Side-chain replacements in a minibinder against a response regulator

The target is a two-component system response regulator from the Patescibacteria group, or possibly one domain of it.

Target sequence: MDREKTVLFIEDDPDQQKMYSFVFKRAGVRFLQAQNGEDGIKIAEREKPDVILLDILMNGIDGVDTLERMKQNPNIPKTTAIIIFTNYTKEDVLKRAENLGAIEIIIKTDVVPSELVDRIRKKYLK

Starting binder sequence: MTKLEFADQLIKFSKLYVRSASSGDSTELNAYFAKISPSAKELIRDILGKAGSADDKTLALIDLYEKMMKVKKELQ

Predicted complex (target, then binder):
Amino acid sequence: MDREKTVLFIEDDPDQQKMYSFVFKRAGVRFLQAQNGEDGIKIAEREKPDVILLDILMNGIDGVDTLERMKQNPNIPKTTAIIIFTNYTKEDVLKRAENLGAIEIIIKTDVVPSELVDRIRKKYLK
Amino acid sequence: MTKLEFADQLIKFSKLYVRSASSGDSTELNAYFAKISPSAKELIRDILGKAGSADDKTLALIDLYEKMMKVKKELQ
Repeated sequence: MDREKTVLFIEDDPDQQKMYSFVFKRAGVRFLQAQNGEDGIKIAEREKPDVILLDILMNGIDGVDTLERMKQNPNIPKTTAIIIFTNYTKEDVLKRAENLGAIEIIIKTDVVPSELVDRIRKKYLK
Repeated sequence: MTKLEFADQLIKFSKLYVRSASSGDSTELNAYFAKISPSAKELIRDILGKAGSADDKTLALIDLYEKMMKVKKELQ
């Protein structure tokens, strides 16, 4: 299978978006960006990415609500790996994200950008 | 100046460099560059002078950011 591997990053901070676009692009990964959950859902339906990186705290619908909507959406492949990537650490919210089907929770302060890229490539973009 | 203060200058400059690349506005970046230590200026100039394209320069500063975050973590 020679299909181009694609990551969608749903994050409202433009500095975060820019930084990760550079490091994923350097790694040869097609990188898509959405600044809110509503646009993220539309892009996920259209582009059917392999991985979605989703922040919990965003303007508009929050990341947990976005996760729930994406998991319930028949136009988003069930094979899409949805990963919470956030600094929000409230245990009840993180546990709810796991129960809704997030495949991994990564706290932003636990990784530097290159480590995130390596983890995503190795675990989800083979 | 302490190792922590030096790392903090490099971290902040790197973050402002990425912001400048995303916004197209270098006002805050240039103002901060004027205020940092001569040692930090020299290192930044060396890194940027060795990098080729604008994208390569941004990636080099992201790499500097990563290194300094690790140094800062080790100092605690």

All structures and changes in binding described here come from computation, not experiment.

1. E66M — predicted call: far better. In the starting design, E66 on binder helix 4 lies against target V112, P113 and S114 and hydrogen-bonds to S114. Methionine instead rests against target K108, T109 and P113, and the pose shifts. Among other changes, binder I62 reaches target P113 and binder D56 gains a salt bridge with target R26, while binder L59 leaves target F22. A flexible nonpolar side chain plausibly suits the surface around the proline, though the gain may come from the whole rearrangement. This variant becomes the baseline.

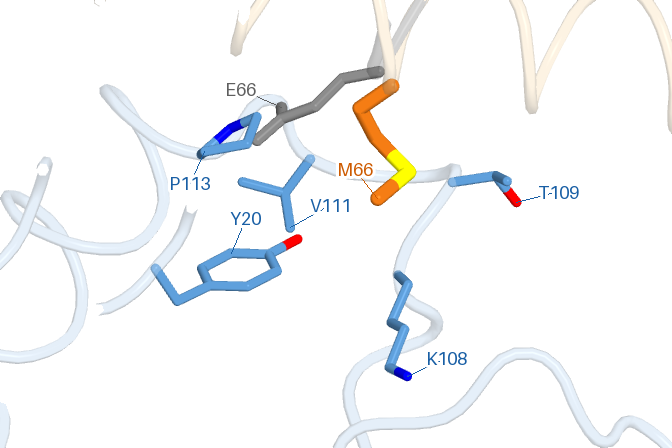
E66M near target K108, T109 and P113, with the old binder laid onto the new pose, the old side chain gray, the new one orange and target residues blue. Only one of the repeated predictions is pictured each time, with dashes for its possible hydrogen bonds; the discussion ignores those that don't recur across predictions.

2. Were the binder to take on D63H, the expected result would be weaker binding. In the shifted pose, D63 on helix 4 touches target V112 and hydrogen-bonds to S114, including its backbone. Histidine contacts target V112 and P113 but gives up that hydrogen bonding, which probably needs a compact acceptor. The salt bridge from binder K70 to target D110 also disappears. D63 stays.

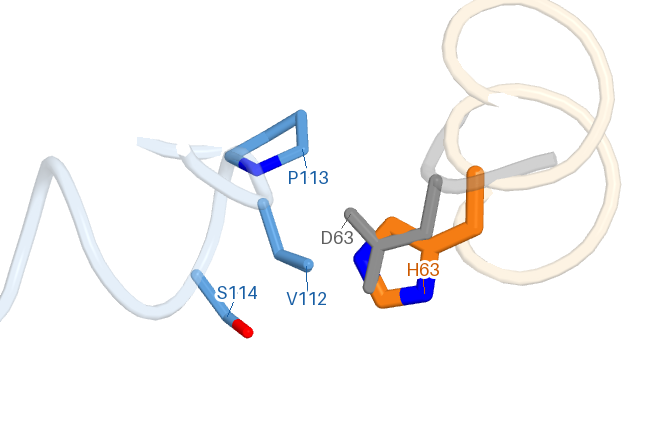
D63H beside target V112, P113 and S114.

3. With K15I, the binder likely ranks alongside the baseline. Lysine and isoleucine at this helix 1 position both lie against target D15, suggesting that the positive charge adds little despite its acidic neighbor. The replacement is not carried forward.

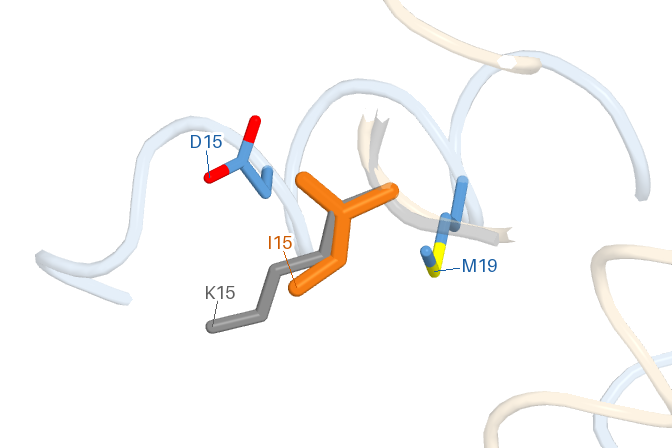
K15I with target D15 and M19.

4. Swapped into the baseline, L59E boosts predicted binding. L59 on helix 4 sits against target V23 and S114. Glutamate keeps these contacts and adds a salt bridge with target R26, while binder K15 now touches target M19. The likely advantage is that glutamate's methylene groups do some of leucine's packing while its carboxylate pairs with the arginine. The baseline now carries E66M and L59E.

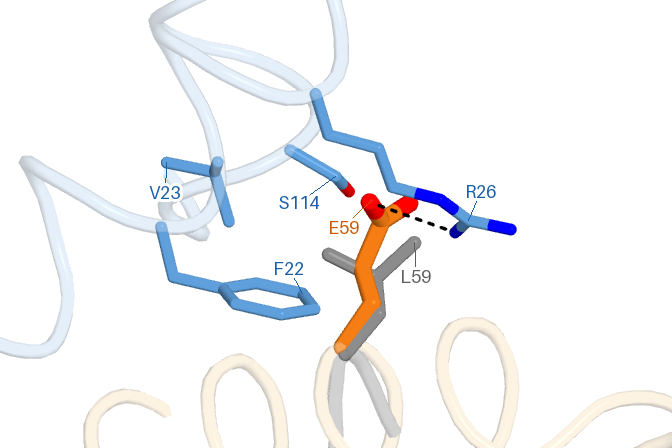
L59E among target F22, V23, R26 and S114.

5. D56W, compared with the baseline, is predicted to reduce affinity sharply. D56 on helix 4 forms a salt bridge with target R26, whereas tryptophan finds no lasting contact. Binder E59 also loses its packing against target V23 and S114, and binder K15 parts from target M19. The bulky ring appears both to remove a polar link and to unsettle the wider interface. D56 is retained.

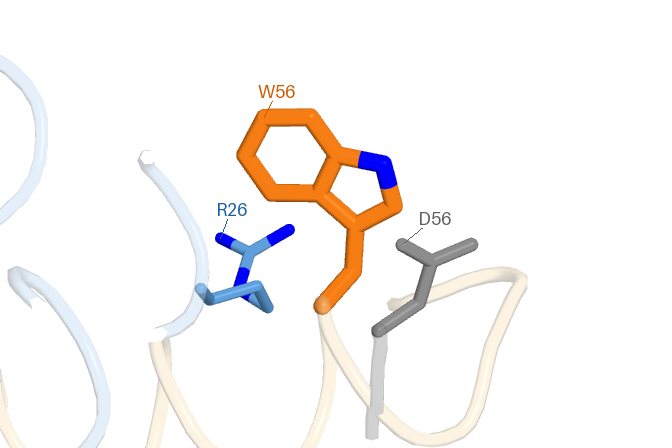
D56W and target R26.

6. Calculations indicate that K67R is neutral toward complex formation. Either side chain leans from helix 4 onto target V112, so these long, positive residues seem interchangeable here. The baseline keeps lysine.

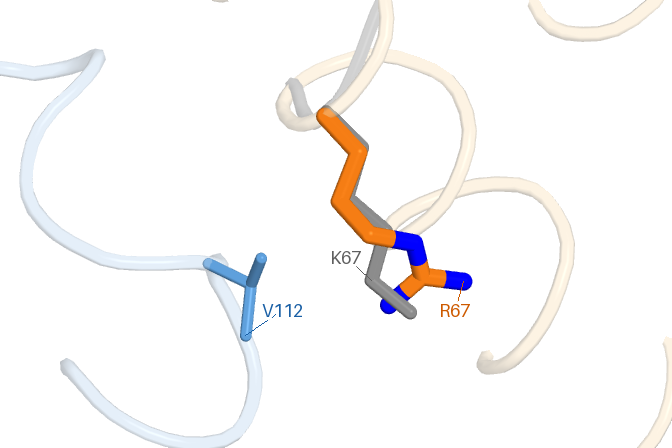
K67R next to target V112.

7. V18I — predicted call: worse. V18 on binder helix 1 nestles against target K18 and M19, and isoleucine does the same. However, binder K15 loses touch with target M19. The extra carbon may crowd a close fit, although the contacts at position 18 do not themselves explain the decline. Valine stays.

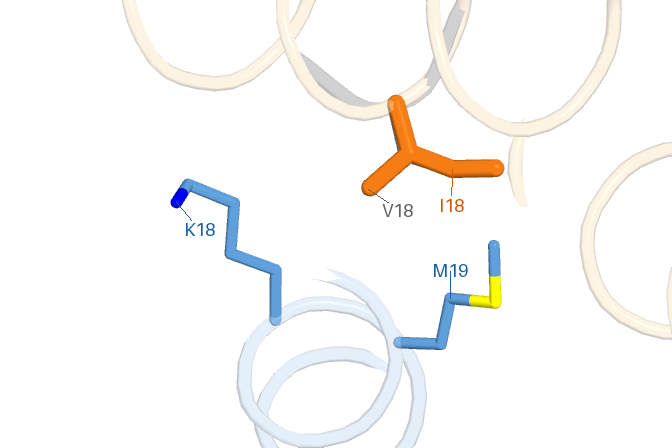
Binder V18I with target K18 and M19.

8. Were the binder to adopt D63N, modelled binding would be essentially unchanged. Asparagine preserves this helix 4 position's contact with target V112 and its hydrogen bonding to S114. Read alongside D63H, this suggests that size and hydrogen-bond geometry matter more here than negative charge. The baseline keeps aspartate.

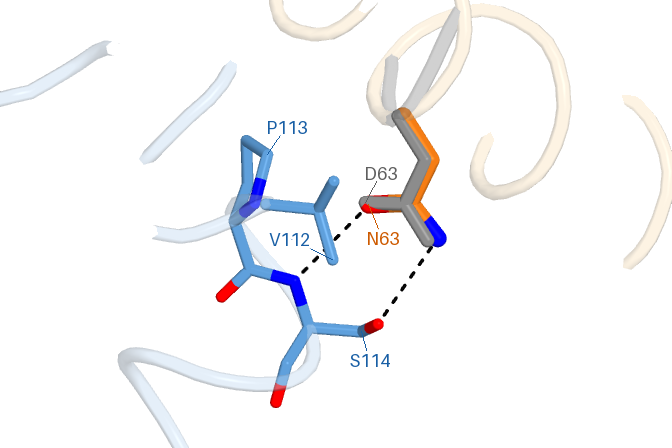
D63N beside target V112, P113 and S114.

9. With I62W, the binder likely ranks far below the baseline. I62 on helix 4 fits into a hydrophobic patch formed by target M19, F22, V23 and P113. The tryptophan variant cannot be placed reliably on the target, so its contacts are unknown. A reasonable inference is that the rigid indole is too large for the space isoleucine fills. I62 remains.

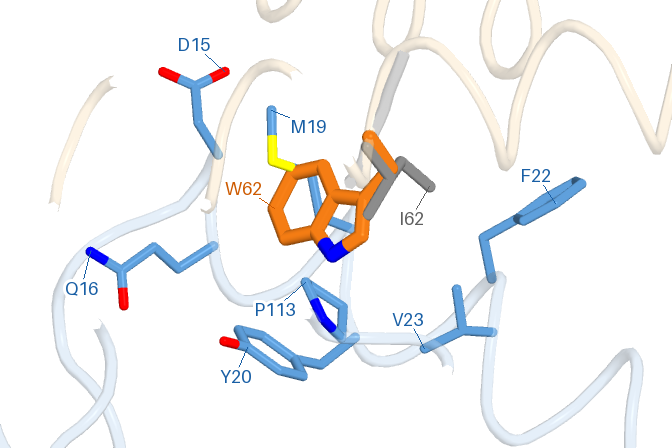
I62W laid onto the earlier design's pose, near target M19, F22, V23 and P113.

10. Introduced into the baseline, M69R leaves predicted binding about the same. M69 on helix 4 only grazes target T109, and arginine makes similarly marginal contact with target Q16, N87 and T109. Binder Y65 loses its hydrogen bond to target Q16 without an evident net cost. Position 69 seems peripheral, and methionine is kept.

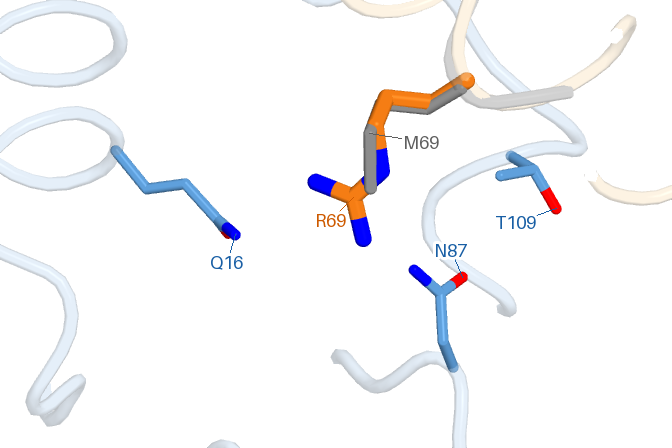
M69R with target Q16, N87 and T109.

11. S22A, compared with the baseline, is predicted to preserve affinity. S22 on binder helix 1 just brushes target K18, and alanine has no persistent partner. The hydroxyl apparently offers little to lose. The variant is set aside.

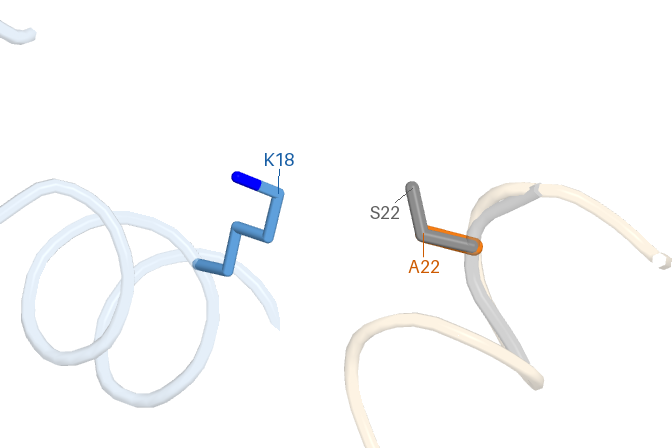
Binder S22A and target K18.

12. Calculations indicate that D56N neither favors nor disfavors the complex. The salt bridge from this helix 4 position to target R26 becomes a hydrogen bond. A neutral polar partner thus seems sufficient, which suggests that lost charge alone does not account for the D56W result. Aspartate stays.

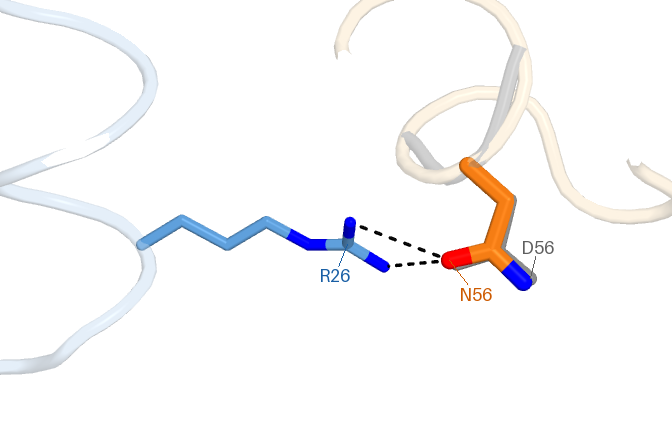
D56N and target R26.

13. K70R — predicted call: no difference. K70 on helix 4 rests on target T109 and forms a salt bridge with D110. Arginine keeps only the T109 contact, so the bridge probably contributes little, as is common for ion pairs that compete with water. The baseline is unchanged.

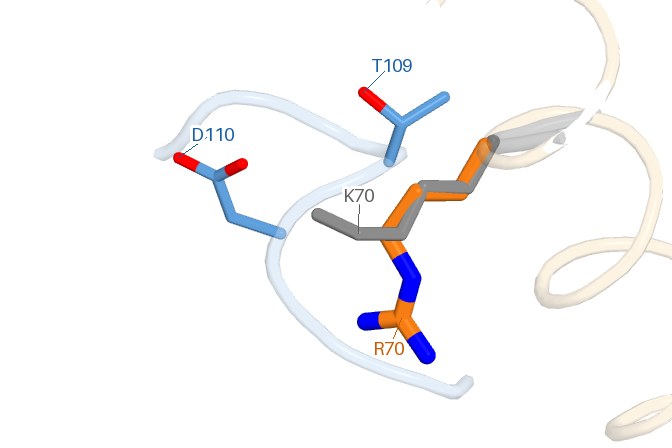
K70R near target T109 and D110.

14. Were the binder to take on D55G, no change in binding would be expected. D55 on helix 4 lies against target F22 and R26, which glycine scarcely reaches. Binder S53 gains a hydrogen bond to target R26, perhaps offsetting the lost packing. The replacement is not adopted.

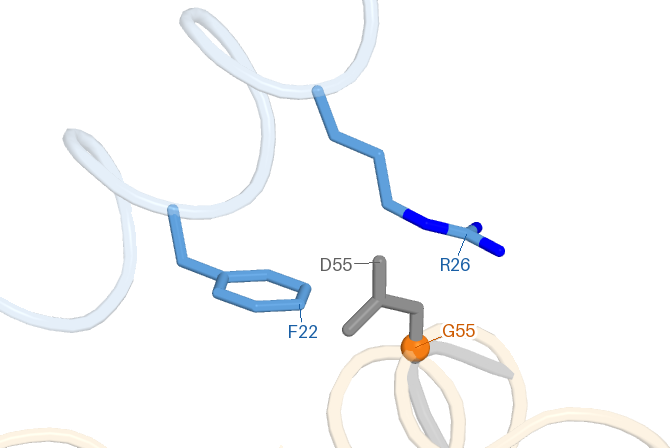
D55G with target F22 and R26.

15. With K73A, the binder likely ranks level with the baseline. K73, near the end of helix 4, touches and hydrogen-bonds to target T109, while alanine makes no stable contact. This interaction appears dispensable, possibly because holding a flexible lysine in place costs about as much as the bond returns. K73 stays.

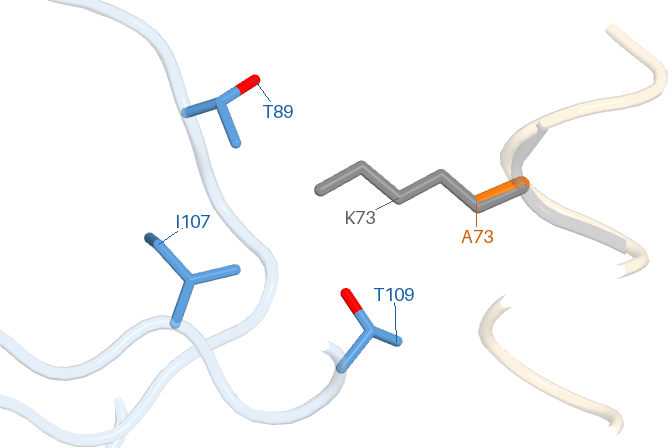
K73A near target T89, I107 and T109.

16. Swapped into the baseline, Y65M greatly impairs predicted binding. Y65 on helix 4 lies against target Q16 and M19 and hydrogen-bonds to Q16. Methionine retains only the M19 contact, and binder K15, E59 and K73 lose their packing against target M19, V23 and T109, respectively. Because the M69R variant tolerates losing the Q16 hydrogen bond, the aromatic ring's shape and packing probably matter more than its hydroxyl. Tyrosine is retained.

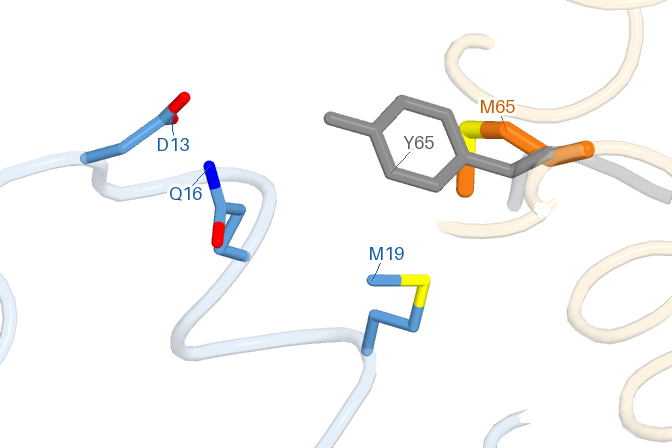
Y65M among target D13, Q16 and M19.

The best design overall carries E66M and L59E. Its interface is modelled with confidence, and it is predicted to bind far better than the starting design.

Final binder sequence: MTKLEFADQLIKFSKLYVRSASSGDSTELNAYFAKISPSAKELIRDILGKAGSADDKTEALIDLYMKMMKVKKELQ

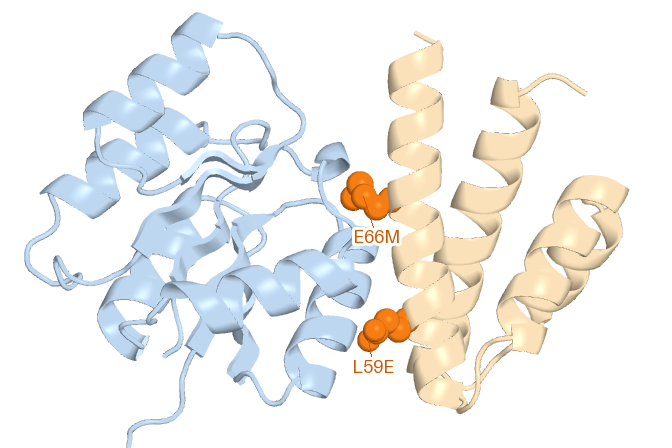
The whole final complex, with the target pale blue, the binder pale orange and the E66M and L59E side chains as orange spheres.

The predictions favor a binder whose helix 4 carries a closely fitted, largely nonpolar core. Isoleucine at 62 fills the patch of target M19, F22, V23 and P113, tyrosine at 65 covers target Q16 and M19, and methionine at 66 meets target K108, T109 and P113. From helix 1, a small branched valine at 18 adds packing against target K18 and M19.

Around this core, the models favor polar side chains with the appropriate reach: glutamate at 59 and aspartate or asparagine at 56 for target R26, and aspartate or asparagine at 63 for target S114. Binder positions 15, 22, 55, 67, 69, 70 and 73 each tolerate the one replacement tried, without predicted gain. The predictions argue against tryptophan at 56 or 62, histidine at 63, isoleucine at 18, and trading the aromatic ring at 65 for methionine.